How does a small helical protein grip a surface where greasy methionines and alanines lie among serines, glutamines and aspartates? Covering nonpolar atoms is generally favorable, but a buried polar group gives up its water and needs a partner in return. This is the problem posed by our target, a DUF305 domain-containing protein from Actinomycetes.

Target sequence: MKRITRVLVVSALAAATLSACTDNGDHDMSTMSSTSPGSATTSPSGTSASGAHNDADVKFATGMIPHHAQAVSMAAMVPTRASSQEVKDLAKQIQAAQDPEITQMTGWLQAWGAPVPAATGMQHGGDGMMSMDEMSQLGSATGTDFDRMWLQMMIKHHQGAITMARTELADGADADAKALAQAIIDGQSDEIATMTALLTGD

Starting minibinder, 83 residues: MKSLEELVRELAKYLSPEEARELEEIVREYAEIKDEALEEFVEDIFEAMLEYAERGEPTFPYFIAFLIEFLQYEREKRRAAAQ

Backbone model:
């Protein structure tokens, strides 16, 4: 059944969508924080705020969705072009991790009442993203040349994601978004180390 | 395996009429290129996209937008090289 696949994704999404505290969103608790004196302001700097989201969380999800989608597109080129089994395995891992994360972030934006990014238009100059010319060069390469090019481009792409995720950790309020940001940093740093080793004996 | 025309016909069920028309036009032009590697790439991507569409994956709109733009870019690149 076509919906069975969505059910599999929903199990990852369910953790995120329940923050449908949009009606809470309300709670620009600024209203209520007028009753909680500013004395609480120092505590939050070391403590994750629970249940609330802010503009940094929205920027993180909005920027990361198209960023992840480009990584999925790059991974889709690998089966017919790469020669390295390690590149093929890594591309599957990236695709398997990032599709559910797109679903999760989409669910957050919907629950927060924020716009989901439009599918149209290439992202340009964003945090390590490839241009269409770079994608075209990658699509025209095969074998060892493809492997090298893909690894170099994916490292740059991952570095951009880590930068965005670090911004979310520093500035975000939503616990689930910050948890995803940490997971991206950890997982993509490990993948950068793998890709660097595959490129060279560096 | 499904032909490229068959894959486009299946994908069209999940697209707006305008998107479907654009994709059909681009694919028809690509059928005349006779580049086996490019044709194989396009078929692989279309199969993946059809799977995404059938599952209702939120990734699908971004994937279809990339493919259309990529195929348009490759067409323009080919036209420029032929001059």
């Amino acid at each position: 059944m076509k919906r069975i696949t969505r059910v599999l994704v929903v199990s990852a999404l369910a953790a995120a969508t329940l923050s449908a505290c949009t009606d809470n969103g309300d709670h620009d608790m600024s209203t209520m924080s007028s009753t909680s004196p500013g004395s609480a302001t120092t505590s939050p700097s070391g403590t994750s705020a629970s249940g609330a989201h802010n503009d940094a969380d929205v920027k993180f999800a909005t920027g990361m969705i198209p960023h992840h989608a480009q990584a999925v597109s790059m991974a889709a080129m690998v089966p017919t072009r790469a020669s390295s089994q390690e590149v093929k395995d890594l591309a599957k891992q990236i695709q398997a991790a990032q599709d559910p994360e797109i679903t999760q972030m989409t669910g957050w934006l919907q629950a927060w009442g924020a716009p989901v990014p439009a599918a149209t238009g290439m992202q340009h100059g964003g945090d390590g993203m490839m241009s269409m010319d770079e994608m075209s060069q990658l699509g025209s390469a095969t074998g060892t040349d493809f492997d090298r090019m893909w690894l170099q481009m994916m490292i740059k792409h991952h570095q951009g994601a880590i930068t965005m995720a670090r911004t979310e950790l520093a500035d975000g309020a939503d616990a689930d978004a910050k948890a995803l940001a940490q997971a991206i940093i950890d997982g993509q740093s490990d993948e950068i180390a793998t890709m660097t080793a595959l490129l060279t004996g560096d | 395996m499904k032909s490229l025309e068959e894959l486009v016909r299946e994908l069209a069920k999940y697209l707006s009429p305008e998107e479907a028309r654009e994709l059909e036009e681009i694919v028809r032009e690509y059928a005349e290129i006779k580049d086996e590697a490019l044709e194989e790439f396009v078929e692989d991507i279309f199969e993946a996209m059809l799977e995404y569409a059938e599952r209702g994956e939120p990734t699908f709109p971004y994937f279809i937008a990339f493919l259309i733009e990529f195929l348009q870019y490759e067409r323009e690149k080919r036209r420029a090289a032929a001059q």

However believable they look, all structures and binding effects here are computed, not measured. Each round mutates the binder that is the running best, initially the starting design.

Problem: The binder meets the target mainly through helices 3 and 4. In helix 4, E69 and F70 both lean on the target's M132. What does E69→H/F70→I do?

Solution: Predicted binding is greatly reduced, and the starting design stays. The variant cannot be placed reliably, so its contacts are unknown. Isoleucine may cover methionine less well than a ring does, but either mutation could be responsible.

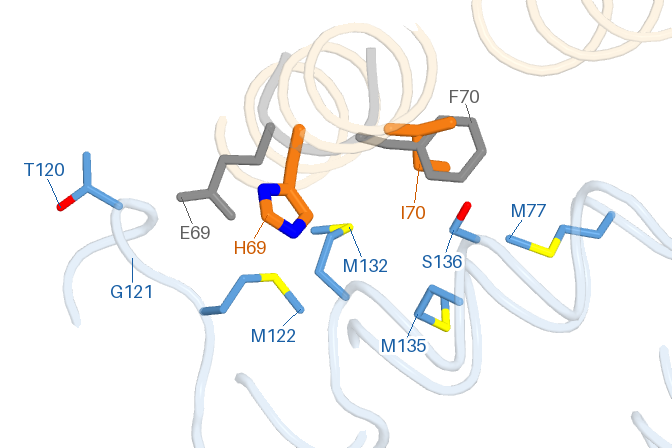
E69→H/F70→I laid onto the earlier pose near target M132, M135 and S136, with old side chains gray, new ones orange and target residues blue. Each close-up shows one of several predicted models, with close polar atoms joined by dashes; a bond that most other predictions lack is treated as absent in the text.

Problem: R55 in helix 3 has no lasting contact, while F66 in helix 4 rests against target S73, M132 and M135. How does R55→K/F66→G fare?

Solution: Computed binding goes down sharply, and the pair is dropped. No dependable pose emerges. Glycine is the likelier culprit, since it removes an interface ring and tends to loosen helices.

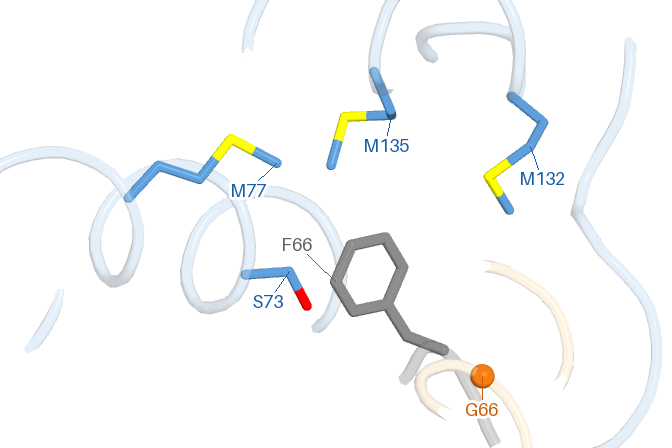
F66→G laid onto the earlier pose, beside target S73, M77, M132 and M135.

Problem: Y52 in helix 3 hydrogen-bonds to target D99. Y62 in helix 4 touches target I65, A69 and the P117–A119 loop, bonding to the backbone of P117. What follows from Y52→H/Y62→V?

Solution: The variant is far inferior by the score and is discarded. Its placement is uncertain, but valine has neither the reach nor the hydroxyl of Y62, which plausibly explains part of the loss.

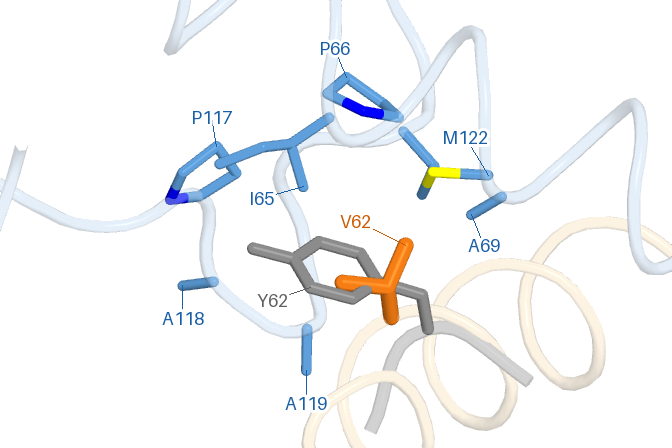
Y62→V with target I65, A69 and P117–A119.

Problem: F63 in helix 4 lies against target S73 and A76, and E69 against target M132. What about F63→Y/E69→G?

Solution: Predicted binding is reduced, leaving the running best as it was. There is no trustworthy pose to inspect. The added hydroxyl might crowd the target helix, or glycine might weaken the binder's own.

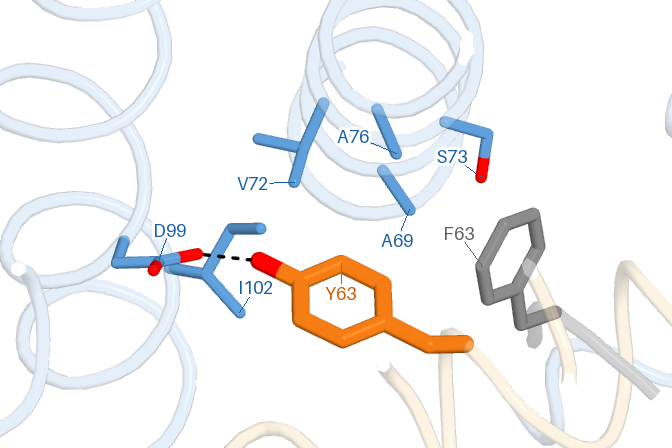
F63→Y near target A69, V72, S73 and A76.

Problem: A48 in helix 3 makes no consistent contact, and F63 covers target S73 and A76. Where does A48→V/F63→N lead?

Solution: Computed binding goes up, and this becomes the running best. V48 reaches target A76, while N63 hydrogen-bonds to target S73 and the backbone of A69. The binder shifts: its D44 gains a hydrogen bond to target T80 and a salt bridge to R81, and its Y52 leaves target D99. Valine may take over nonpolar packing while asparagine satisfies polar groups, though their contributions cannot be separated.

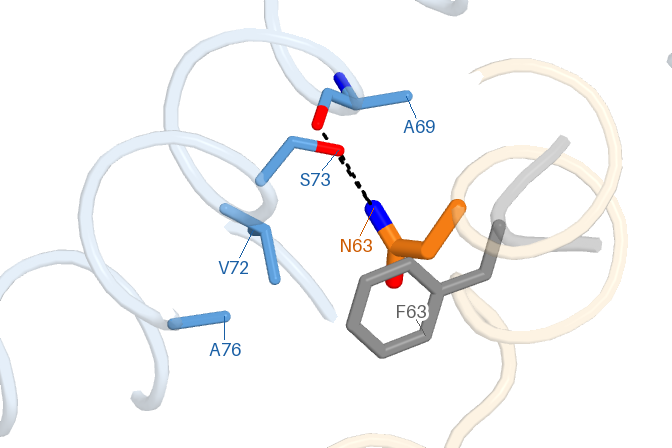
F63→N with target A69, V72, S73 and A76.

Problem: N63 now bonds to target A69 and S73, and E69 still touches target M132. What is the effect of N63→V/E69→Y?

Solution: The result is inferior by the score and is not kept. V63 contacts target V72 and S73, and Y69 stays on target M132. A valine side chain cannot replace the amide's hydrogen bonds, which is the likely cost.

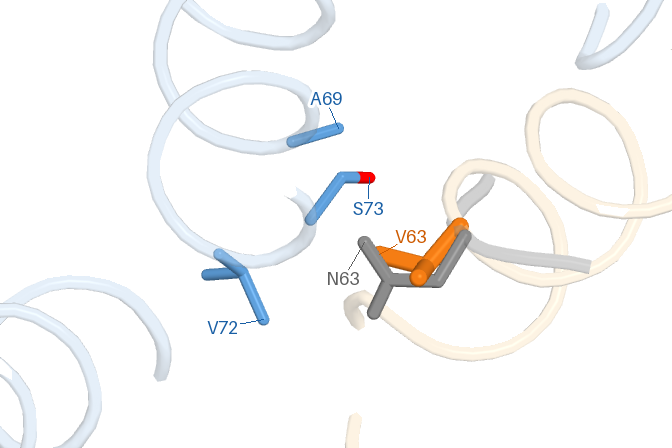
N63→V beside target A69, V72 and S73.

Problem: In helix 3, V48 sits on target A76, and Y52 now meets target V72 and Q95. What happens with V48→A/Y52→I?

Solution: Predicted binding is reduced, so V48 and Y52 remain. In a shifted pose, A48 still reaches target A76, but I52 only grazes its partners and binder I45 loses target M77. The smaller side chains probably fill this side of the interface less well.

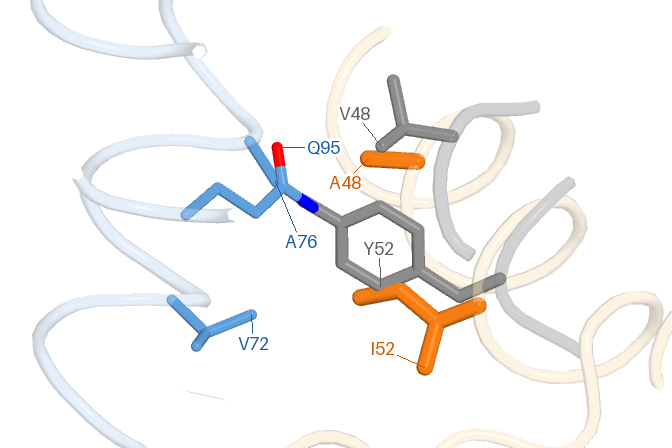
V48→A/Y52→I with target V72, A76 and Q95.

Problem: E57, in the loop between helices 3 and 4, sits near the like charge of target D99. A65 in helix 4 touches target A119. What would you expect from E57→K/A65→V?

Solution: Predicted binding is essentially unchanged, and neither mutation is adopted. K57 forms a salt bridge with target D99, and V65 touches target V7, A119 and T120. However, the binder moves and its D44 loses the bridge to target R81, so gains and losses may cancel.

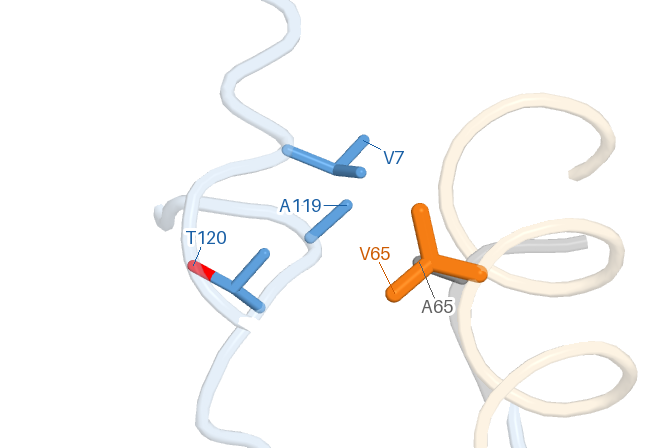
A65→V with target V7, A119 and T120.

Problem: E57 still faces target D99, and F66 contacts target S73, M132 and M135. How does E57→M/F66→Y compare?

Solution: It is superior by the score, and both mutations carry forward. M57 lies along target Q95 and D99. Y66 keeps the ring's contacts and hydrogen-bonds to target Q70. Binder T59 also gains a bond to target D99 and contact with I102, although the bridge to target R81 goes. Relief of charge repulsion and the new bonds could each contribute.

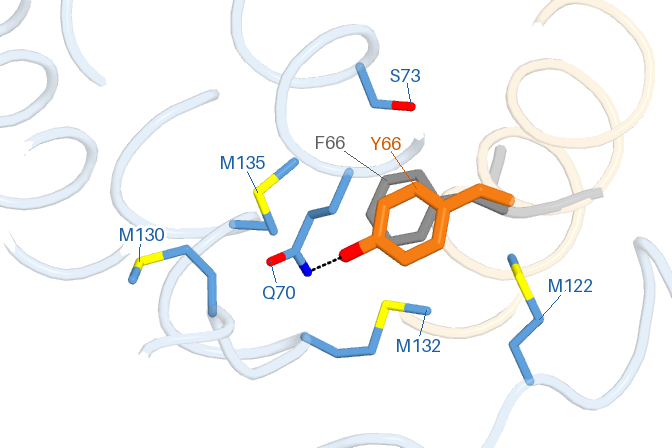
F66→Y among target Q70, S73, M132 and M135.

Problem: The loop's P58 rests on target D99, while N63 bonds to target A69 and S73 and touches V72. What comes of P58→E/N63→D?

Solution: Computed binding goes down steeply, and the running best stands. In an altered pose, E58 touches target T103 and has a backbone hydrogen bond with D99, but D63 retains only target V72. Aspartate resembles asparagine in shape, yet cannot donate to a backbone carbonyl and is costly to bury. Extra negative charge near target D99 may also hurt.

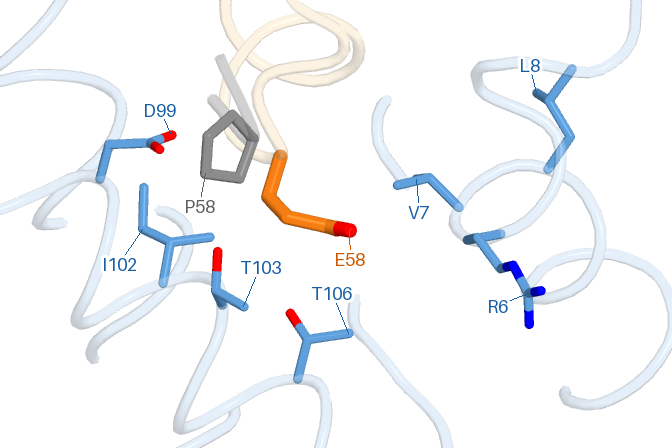
P58→E near target D99, I102 and T103.

Problem: M57 contacts target Q95 and D99, and N63 has its bonds to target A69 and S73. What does M57→E/N63→L bring?

Solution: Predicted binding is much reduced, and the variant is set aside. The binder repositions, with E57 just brushing target T103 and L63 touching only target V72. Losing the amide's bonds and returning an acid to the loop are both plausible causes.

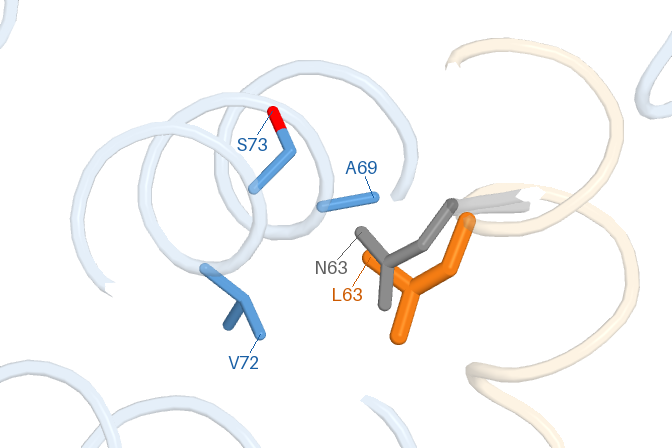
N63→L with target A69, V72 and S73.

Problem: V48 meets target A76, and F70 now spans target M132, M135 and S136. How does V48→L/F70→M turn out?

Solution: By the score it is far inferior, so neither mutation stays. L48 still touches target A76, and M70 keeps the methionines but not S136. Binder Y52 loses target V72, while M57's contact and T59's bond with target D99 disappear. Leucine might nudge the helices apart, but these modest changes do not clearly explain so large a drop.

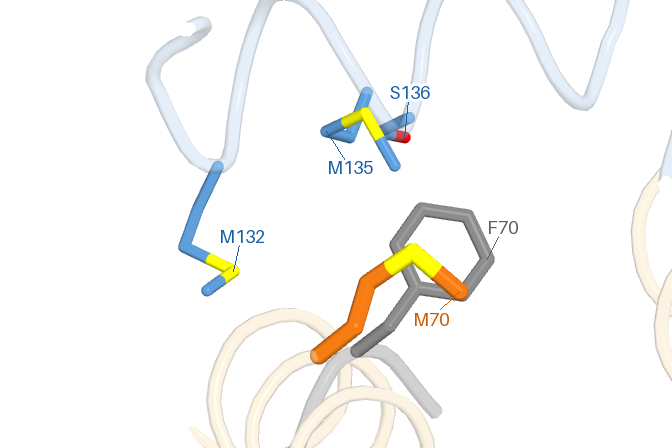
F70→M against target M132, M135 and S136.

Problem: A65 touches target A119, while Y66 bonds to target Q70 and lies against S73, M132 and M135. What is your guess for A65→G/Y66→I?

Solution: Predicted binding is improved, giving a new running best. G65 hardly reaches target A119, and I66 settles against target A69, Q70, S73 and M122. A compact, branched side chain may fit here well enough to outweigh the lost hydrogen bond, though glycine's share is unknown.

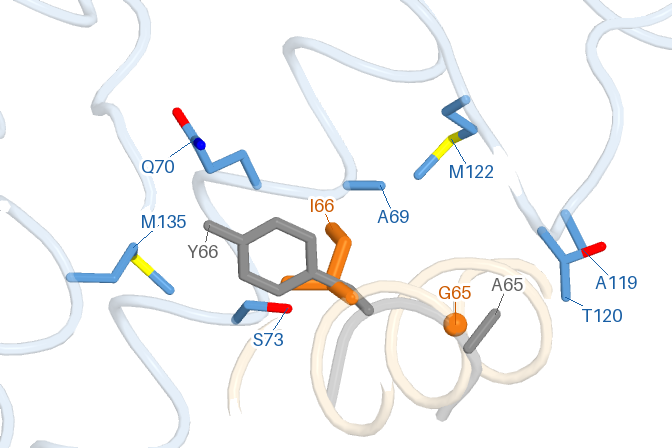
A65→G/Y66→I with target A69, Q70, S73, A119 and M122.

Problem: M57 lies along target Q95 and D99, and I66 against target A69, Q70, S73 and M122. What results from M57→R/I66→F?

Solution: Computed binding goes down, so M57 and I66 are retained. R57 makes a salt bridge to target D99, but binder T59 loses its bond to that residue. F66 only skims target Q70, S73 and M132. The charge pair apparently fails to make up for the lost contacts.

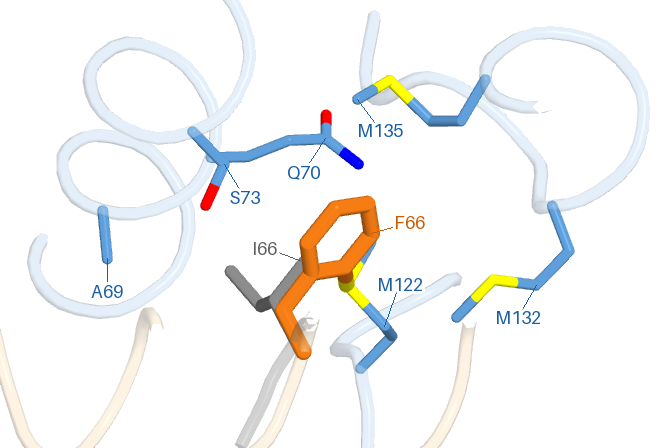
I66→F near target A69, Q70, S73 and M122.

Problem: A37 in helix 3 has no regular partner, and I66 sits as before among target A69, Q70, S73 and M122. What does A37→Q/I66→F do?

Solution: Predicted binding is strongly reduced, and the running best holds. Q37 finds no regular partner either. The pose changes, F66 contacts target S73, M132 and M135, and binder T59 again loses its bond to target D99. The shared mutation in these two rounds suggests that isoleucine suits position 66 better, though an indirect effect of Q37 remains possible.

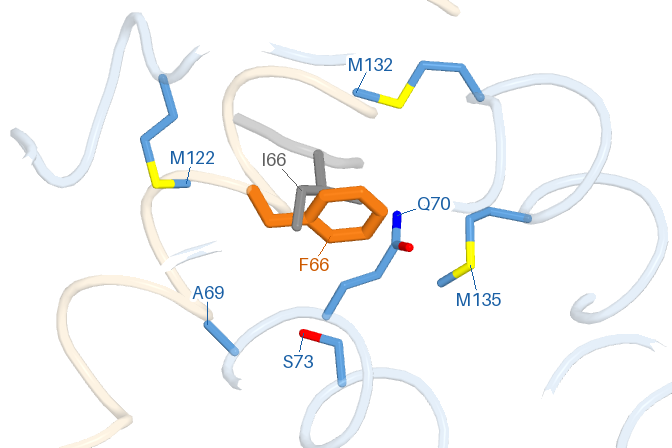
I66→F with target S73, M122, M132 and M135.

The overall best design carries A48→V/E57→M/F63→N/A65→G/F66→I. Its predicted binding is greatly improved over the start, and its interface is modelled with confidence.

Final sequence: MKSLEELVRELAKYLSPEEARELEEIVREYAEIKDEALEEFVEDIFEVMLEYAERGMPTFPYNIGILIEFLQYEREKRRAAAQ

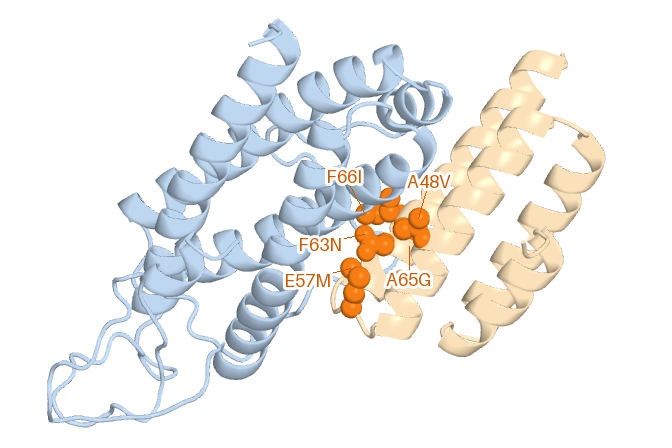
The final complex, with the target pale blue, the binder pale orange and side chains that differ from the start as orange spheres.

What, then, does this target want? The predictions favor nonpolar packing around a well-placed amide. Binder N63 bonds to target A69 and S73, flanked by a branched I66 and by V48 and Y52 over target A76 and V72. The favored design also keeps aromatic rings along helix 4: Y62 against the target's P117–A119 loop, and F70 and Y73 over its M132–S136 stretch, where binder E74 and K77 add hydrogen bonds. On helix 3, F41, D44 and I45 cover target M77, T80 and R81, though their importance is untested. Near target D99, the predictions favor a neutral M57 and a hydrogen-bonding T59, while variants with a salt bridge from position 57 show no net gain.

Because the mutations come in pairs, advice on single positions is inference. Within that limit, the predictions favor avoiding an acid or a purely nonpolar side chain at binder position 63, acids in the loop facing target D99, phenylalanine or glycine at 66, a change of size from valine at 48, and loss of the aromatic residues at 52, 62 and 70.